Design review of a nanobody against a heavy metal-associated domain-containing protein from Listeria monocytogenes

Target sequence: MAEKTVYRVDGLSCTNCAGKFEKNVKQLPGVTSATVNFGASRISVEGQTTIEELEEAGAFENLIIRDDQEND

Starting nanobody, numbered sequentially along the chain: QVQLVESGGGLVQAGGSLRLSCAASRRSSSRHIMAWFRQAPGKEREFVAKIDWTGRSTTYGDSVKGRFTISRDNAEYLVYLQMDSLKPEDTAVYYCAASLFKNAGPSAEDWRYWGQGTQVTVSS

This is the structural model for those sequences.
Amino acid sequence: MAEKTVYRVDGLSCTNCAGKFEKNVKQLPGVTSATVNFGASRISVEGQTTIEELEEAGAFENLIIRDDQEND
Amino acid sequence: QVQLVESGGGLVQAGGSLRLSCAASRRSSSRHIMAWFRQAPGKEREFVAKIDWTGRSTTYGDSVKGRFTISRDNAEYLVYLQMDSLKPEDTAVYYCAASLFKNAGPSAEDWRYWGQGTQVTVSS
Repeated sequence: MAEKTVYRVDGLSCTNCAGKFEKNVKQLPGVTSATVNFGASRISVEGQTTIEELEEAGAFENLIIRDDQEND
Repeated sequence: QVQLVESGGGLVQAGGSLRLSCAASRRSSSRHIMAWFRQAPGKEREFVAKIDWTGRSTTYGDSVKGRFTISRDNAEYLVYLQMDSLKPEDTAVYYCAASLFKNAGPSAEDWRYWGQGTQVTVSS
């Protein structure tokens, strides 16, 4: 069963940057699928990963990744 | 963040062998693809070898195929480069590198973490 986890993504400035981030996340170990929703500033990830690895995938644009379930 | 420290470099005669080691500072390094690059004076860094996180998939630069072997020990966070049949043109500073991304390739720009390097000198 493929589990989806949604994360908040701060710092996405354009759709080209969103596309590069999505491509990088797909290449992380344990990730089977990833989809960026640019308008919602979210990424949906199938597989196993961590916020630290997601932030490494977004380091080119200094993206900040947060758990969507945390209370702000 | 991963800190990498190379060791095992030195002076060796042509035709000889040498084994380089790369120690990683974090347990998370077992999730990284690891590589060796080298840089001779006045030249750009050249891809030597890479090994995936499982240790099963390896890729070598054309100039070292059949002579060099990359391996890893994930329990000890170590990566090795066994260099056999060394030639004077193998003289360089050898660098260990790491990437989380499965598609990291022979371009140095694909690799985020680097060691400080170890000198290998092959005399004729």

All structures and binding effects described here came from computation, and none was measured.

1. Replacing leucine 100 with isoleucine in the nanobody's CDR3 improved predicted binding. Both side chains lay against the target's Leu28 and Pro29, in a loop, and Glu53 and Glu56, in a helix. Elsewhere, the nanobody's His32 gained a hydrogen bond to target Glu56. Isoleucine branches closer to the backbone, which may have settled the neighboring loops into a better fit. This candidate became the reference, the best design so far.

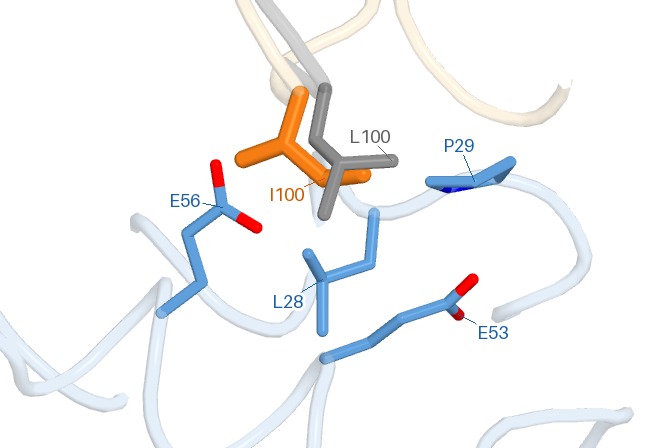
Leucine 100 to isoleucine beside target Leu28, Pro29, Glu53 and Glu56, with the old side chain gray, the new one orange and target residues blue. Dashes in these pictures mark polar contacts in a single prediction; a bond that most other predictions lack is treated as absent in the text.

2. With isoleucine 100 to leucine, lysine 102 to threonine and asparagine 103 to isoleucine installed in CDR3, the nanobody was predicted to be a far inferior binder. In the reference, Lys102 and Asn103 rested against target Gln27, and Lys102 hydrogen-bonded to it backbone to backbone. No reliable pose emerged. The new branched side chains may have distorted this stretch, although the replacements could not be judged separately.

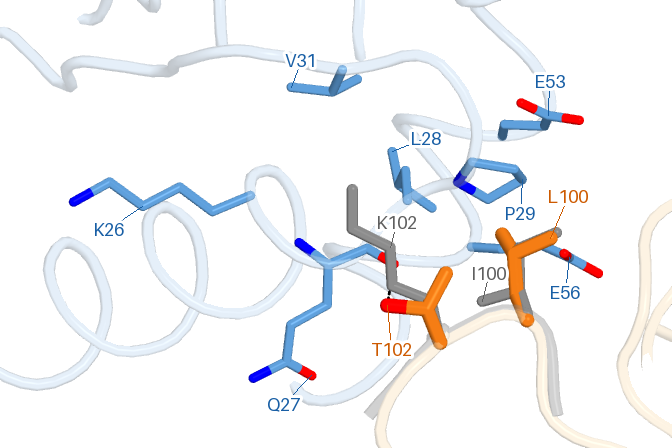
Isoleucine 100 to leucine and lysine 102 to threonine near target Gln27, Leu28, Pro29 and Glu56.

3. In the phenylalanine 101 to histidine variant, the modelled interaction was greatly weakened. The CDR3 phenylalanine had nestled among the target's Asn24, Gln27, Leu28 and Ala57, and the candidate could not be placed with confidence. Histidine's smaller, more polar ring was probably a poor match for the nonpolar leucine and alanine.

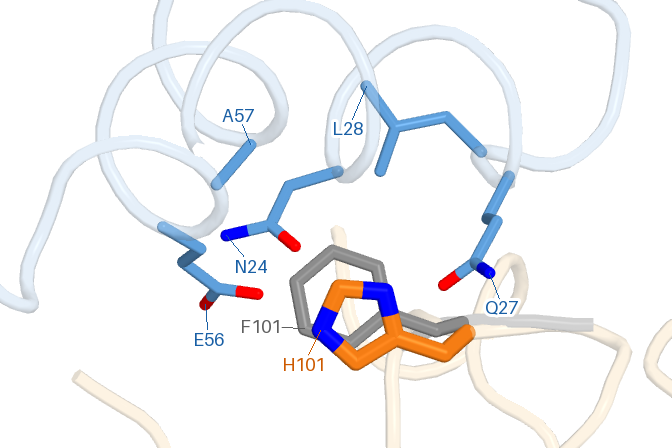
Phenylalanine 101 to histidine among target Asn24, Gln27, Leu28 and Ala57.

4. Combining histidine 32 to aspartate, phenylalanine 101 to threonine and lysine 102 to phenylalanine made the predicted interaction suffer badly. The binding geometry became uncertain. The candidate lacked the ring at 101 and put a negative charge in CDR1 where His32 had bonded to the target's acidic Glu56. Either could have hurt, as could the bulk added near target Gln27.

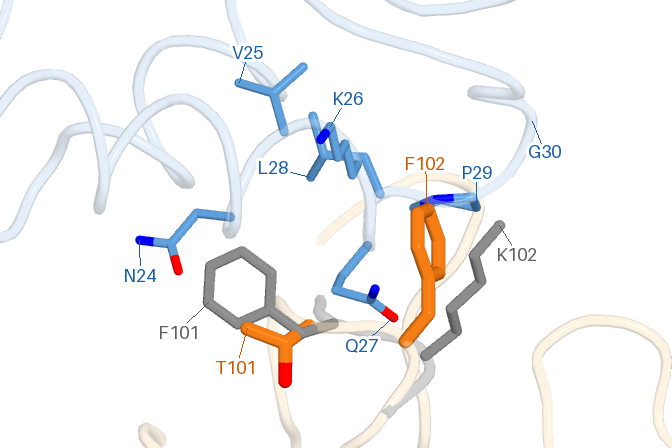
Phenylalanine 101 to threonine and lysine 102 to phenylalanine, laid onto the reference pose near target Asn24, Gln27 and Leu28.

5. For arginine 31 to serine, in CDR1, the computed effect on binding was strongly unfavorable. Arg31 had formed a salt bridge with target Glu53, leaned on target Pro29 and hydrogen-bonded to that proline's backbone. The candidate had no dependable pose, plausibly because serine offered neither the charge nor the reach to link these sites.

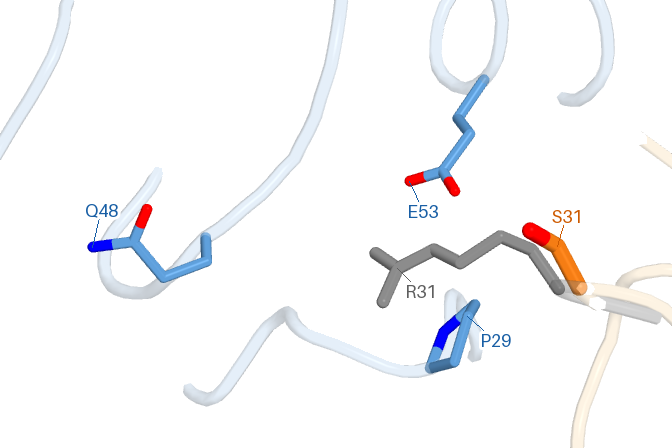
Arginine 31 to serine near target Pro29, Gln48 and Glu53.

6. Under serine 28 to asparagine, isoleucine 100 to leucine and arginine 112 to asparagine, predicted binding was severely impaired. The nanobody's Ser28, in CDR1, had only grazed target Glu52, while Arg112, in CDR3, had brushed target Glu56 and Ala59. No convincing complex formed in the model. Losing a positive charge beside an acidic helix may have added to the cost of restoring leucine, but the individual effects were unresolved.

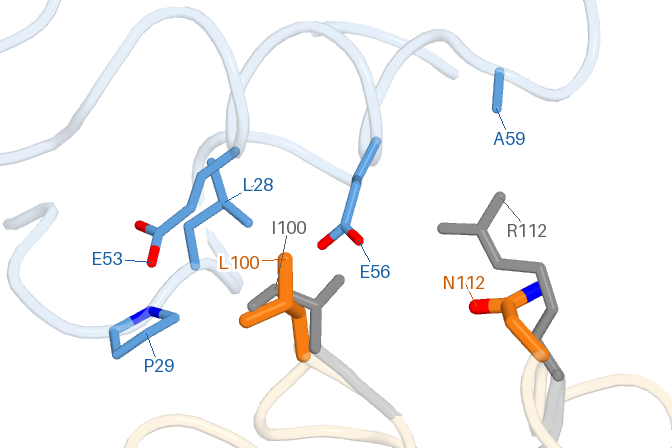
Isoleucine 100 to leucine and arginine 112 to asparagine near target Leu28, Glu53, Glu56 and Ala59.

7. Changing isoleucine 100 to glycine gave what was expected to be a much poorer binder. No trustworthy pose remained. Glycine removed the side chain that had spanned the target's Leu28, Pro29, Glu53 and Glu56, probably leaving a gap and loosening CDR3.

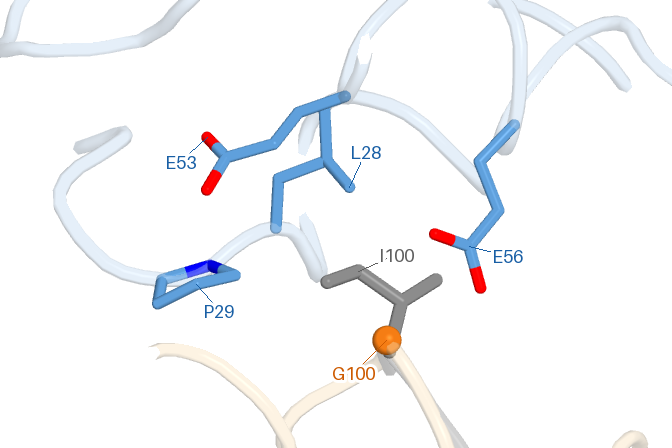
Isoleucine 100 to glycine beside target Leu28, Pro29, Glu53 and Glu56.

8. In the arginine 31 to tyrosine variant, the predicted interaction was sharply weakened. The model could not settle on a bound arrangement. Tyrosine was large and able to donate a hydrogen bond, but could not reproduce the salt bridge to target Glu53, suggesting that size and polarity were not enough.

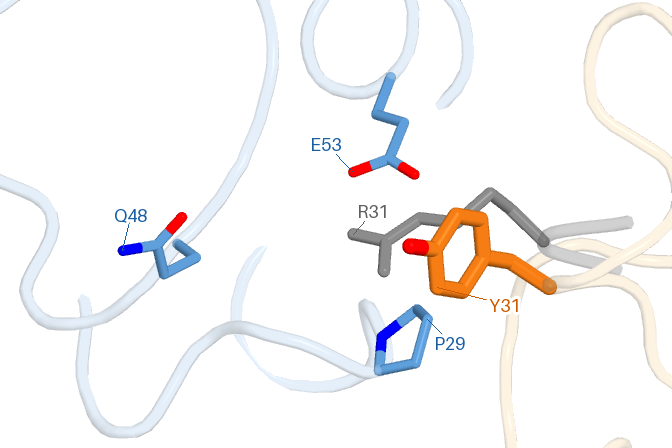
Arginine 31 to tyrosine near target Pro29, Gln48 and Glu53.

9. The modelled interaction between the target and the histidine 32 to glutamate variant suffered. Whereas His32 had hydrogen-bonded to target Glu56, Glu32 made no lasting contact. The nanobody also lost the salt bridge from its Arg26 to target Glu52 and the packing of its Ile100 on target Pro29. Repulsion from the acidic helix may have shifted the loops.

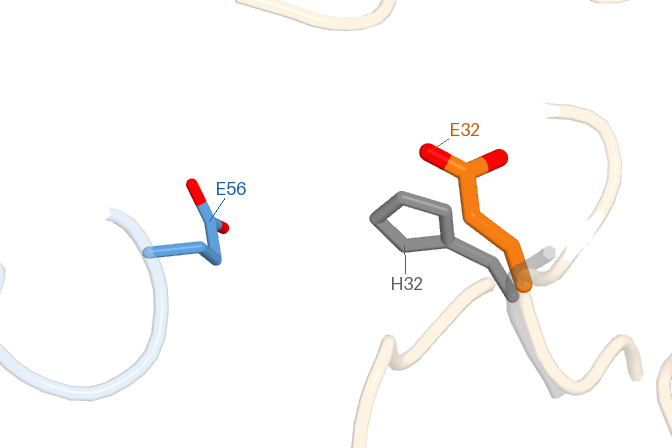
Histidine 32 to glutamate near target Glu56.

10. The predicted effect of isoleucine 100 to lysine on binding was very unfavorable. The candidate lacked a credible pose. Despite the glutamates nearby, this position also faced the target's Leu28 and Pro29, where a flexible, charged side chain probably fitted less well than a compact hydrocarbon.

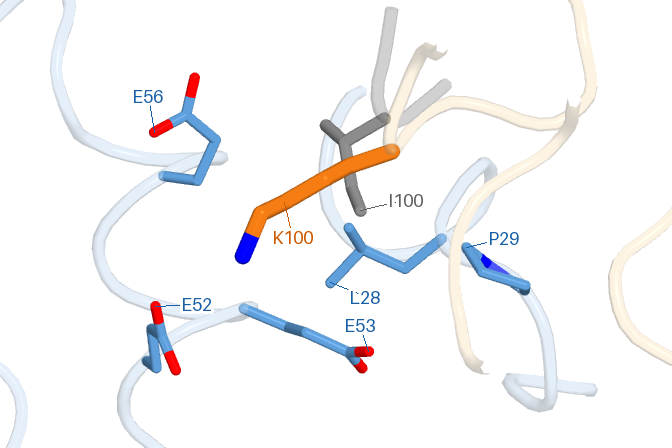
Isoleucine 100 to lysine near target Leu28, Pro29, Glu52, Glu53 and Glu56.

11. Computed binding was impaired by tyrosine 113 to leucine, in CDR3. Tyr113 had both lain against target Glu56 and hydrogen-bonded to it, and with leucine the pose was uncertain. The flat ring and the hydroxyl were removed together, so this candidate could not show which mattered more.

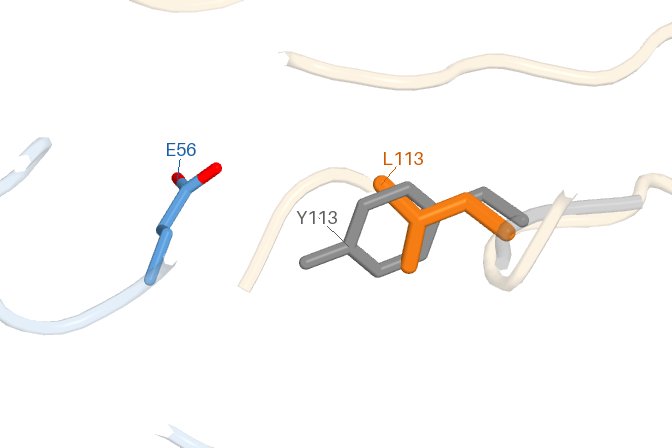
Tyrosine 113 to leucine near target Glu56.

12. With arginine 31 to isoleucine installed, the nanobody was modelled as a far weaker binder. No firm placement was found. Isoleucine could in principle have covered target Pro29, but offered nothing to its backbone or to target Glu53. Together with serine and tyrosine, this pointed to a need for arginine's long, positively charged side chain.

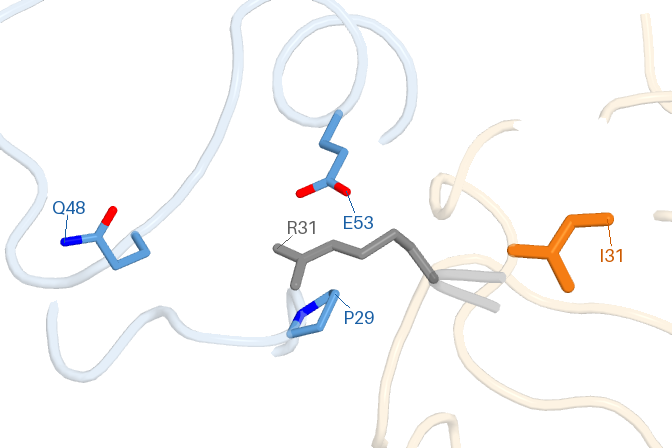
Arginine 31 to isoleucine, laid onto the reference pose near target Pro29, Gln48 and Glu53.

13. In the phenylalanine 101 to tyrosine variant, predicted binding was greatly reduced. Adding only a hydroxyl left the candidate without a reliable pose. The site around target Leu28 and Ala57 may have lacked room for that group, or a partner to compensate for its burial.

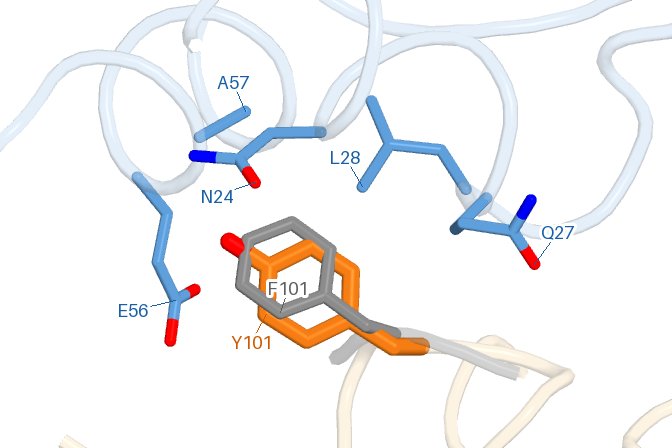
Phenylalanine 101 to tyrosine among target Asn24, Gln27, Leu28 and Ala57.

14. Shortening isoleucine 100 to valine left the computed interaction worse off. Val100 still touched target Leu28 and Glu56 but no longer reached Pro29 or Glu53, and the nanobody's His32 lost its hydrogen bond to Glu56. Branching near the backbone apparently needed isoleucine's extra carbon to fill the site.

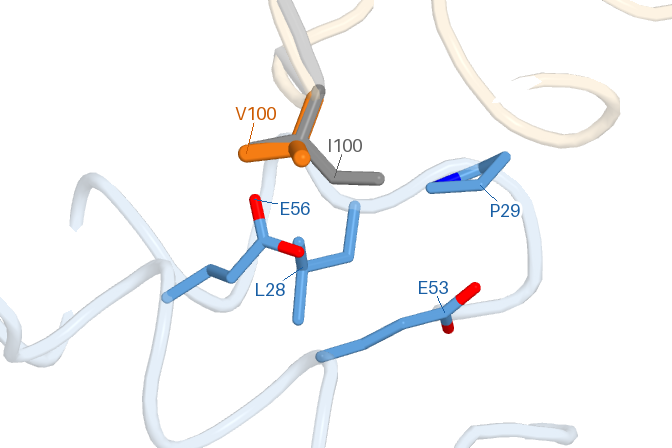
Isoleucine 100 to valine beside target Leu28, Pro29, Glu53 and Glu56.

15. On its own, phenylalanine 101 to threonine had a strongly adverse effect on predicted binding. The pose was again undetermined. Small, polar threonine presumably could not cover the surface from target Asn24 to Ala57. This replacement was thus enough for a large loss without its companions from candidate 4.

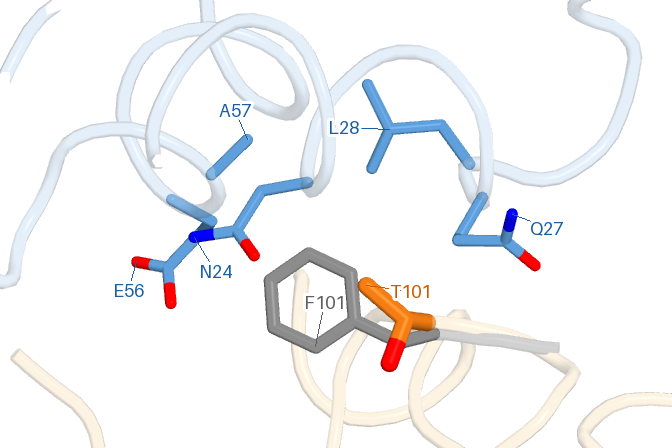
Phenylalanine 101 to threonine among target Asn24, Gln27, Leu28 and Ala57.

16. Under histidine 32 to tyrosine, isoleucine 100 to leucine and phenylalanine 101 to leucine, modelled binding was heavily impaired. The nanobody could not be confidently positioned. Both leucines were hydrophobic, so the shapes presented to target Leu28 may have mattered, but the simultaneous change beside target Glu56 prevented assigning the loss to any one replacement.

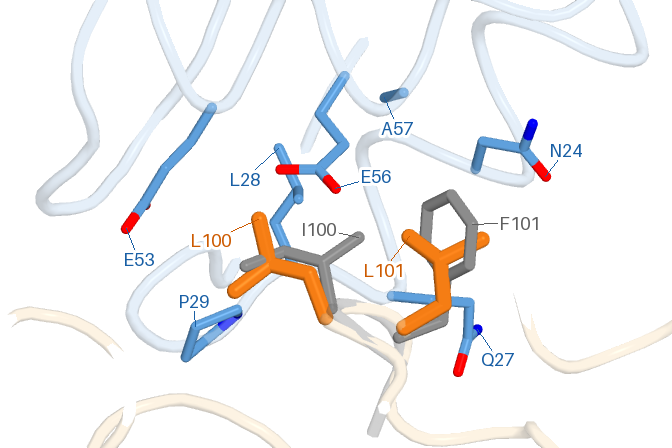
Isoleucine 100 to leucine and phenylalanine 101 to leucine near target Gln27, Leu28, Pro29 and Ala57.

17. With isoleucine 33 to asparagine installed in CDR1, the nanobody was predicted to be a far superior binder. Neither side chain made persistent contact with the target, and the salt bridge between nanobody Arg26 and target Glu52 disappeared. The contacts therefore did not explain the gain, though an indirect effect on loop shape was possible. This candidate became the reference, carrying Ile100 and Asn33.

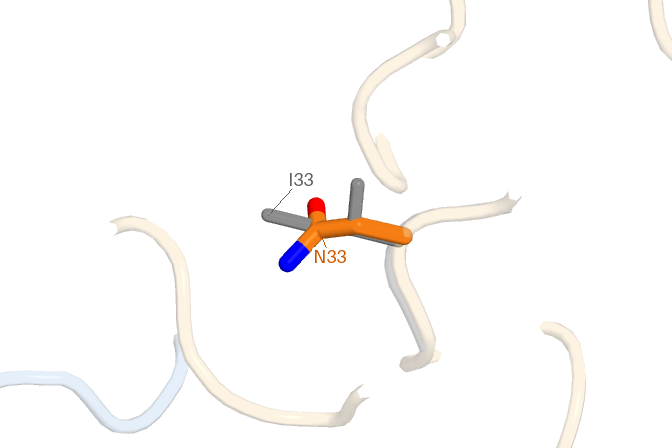
Isoleucine 33 to asparagine, with no target residue close enough to be drawn.

18. In the variant combining isoleucine 100 to lysine, phenylalanine 101 to lysine and arginine 112 to aspartate, the computed interaction was drastically weakened. No well-defined pose survived. Charges replaced the hydrophobic pair on target Leu28, and an acid replaced the arginine near target Glu56. Lys100 had already been damaging alone, so the other replacements' contributions remained unclear.

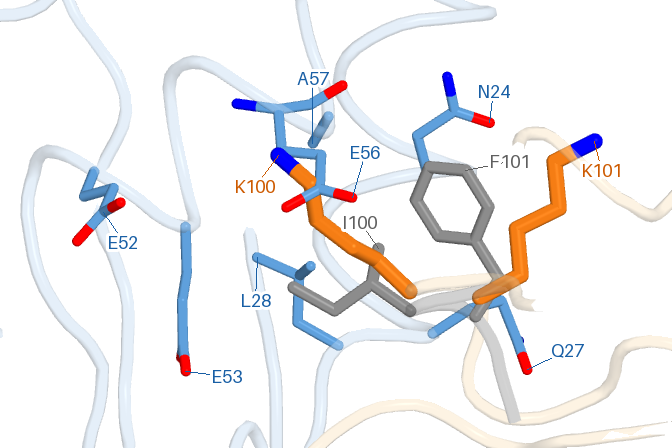
Isoleucine 100 to lysine and phenylalanine 101 to lysine, laid onto the reference pose near target Gln27, Leu28, Glu53 and Glu56.

19. The predicted interaction benefited from serine 29 to lysine, histidine 32 to tryptophan and tyrosine 113 to phenylalanine together. Nanobody Ser29 had made no stable contact, while Lys29 just reached target Glu52. Trp32 and Phe113 lay against target Glu56 without their predecessors' hydrogen bonds. Meanwhile, the nanobody's Ser28 and Ser30 gained hydrogen bonds to Glu52, and Ser30 met target Glu53. Aromatic packing and a closer CDR1 may have outweighed the lost bonds, although no replacement could be credited alone. This candidate became the reference.

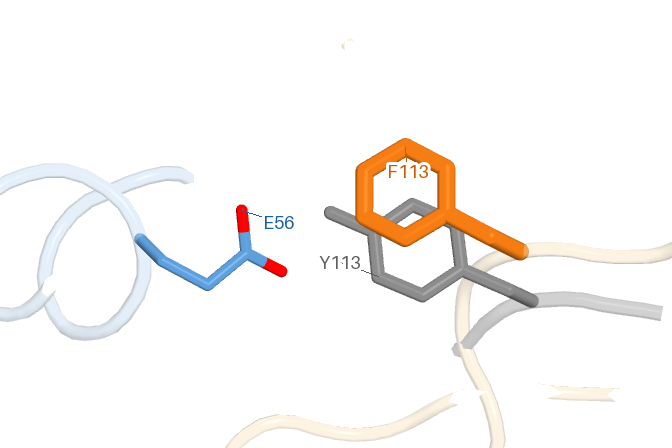
Tyrosine 113 to phenylalanine beside target Glu56.

Candidate 19 was the best design overall, with a confidently modelled interface and predicted binding far better than at the start. It carried Lys29, Trp32, Asn33, Ile100 and Phe113.

Final sequence: QVQLVESGGGLVQAGGSLRLSCAASRRSKSRWNMAWFRQAPGKEREFVAKIDWTGRSTTYGDSVKGRFTISRDNAEYLVYLQMDSLKPEDTAVYYCAASIFKNAGPSAEDWRFWGQGTQVTVSS

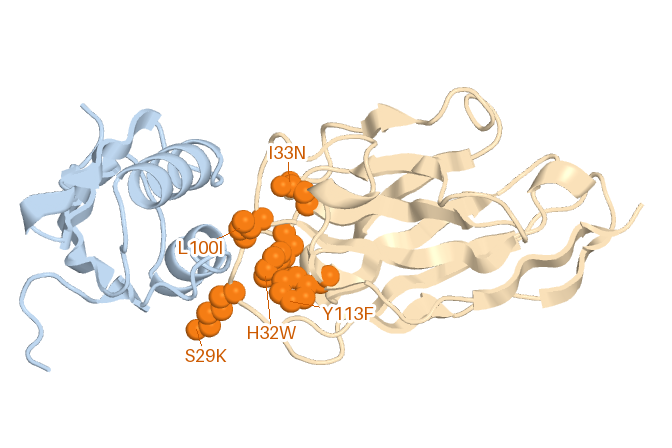
The whole final complex, with the target pale blue, the nanobody pale orange and the side chains that differ from the start as orange spheres.

The predictions favored a closely fitted hydrophobic pair over target Leu28: isoleucine at nanobody position 100 and phenylalanine at 101. Smaller or charged residues did worse at 100, as did leucine, and histidine, tyrosine and threonine were all costly at 101. Beside them, the nanobody's Lys102 and Asn103 held target Gln27 and its CDR2 Trp53 covered target Pro29, though none of these was tested alone.

Along the target's acidic helix, the predictions favored arginine at nanobody position 31, which in the final model paired with Glu53 and bonded to the backbones of Pro29 and Gln48. The nanobody's Ser28 and Ser30 supplied hydrogen bonds to target Glu52, and its Arg112 formed a salt bridge with target Glu56. Aromatic rings at 32 and 113 suited Glu56 even without hydrogen bonds to it. Asparagine at 33 was strongly preferred to isoleucine despite making no steady contact. The changes to avoid, on these predictions, were losing Arg31, reshaping or charging the pair at 100 and 101, placing an acid at 32 and removing the ring at 113.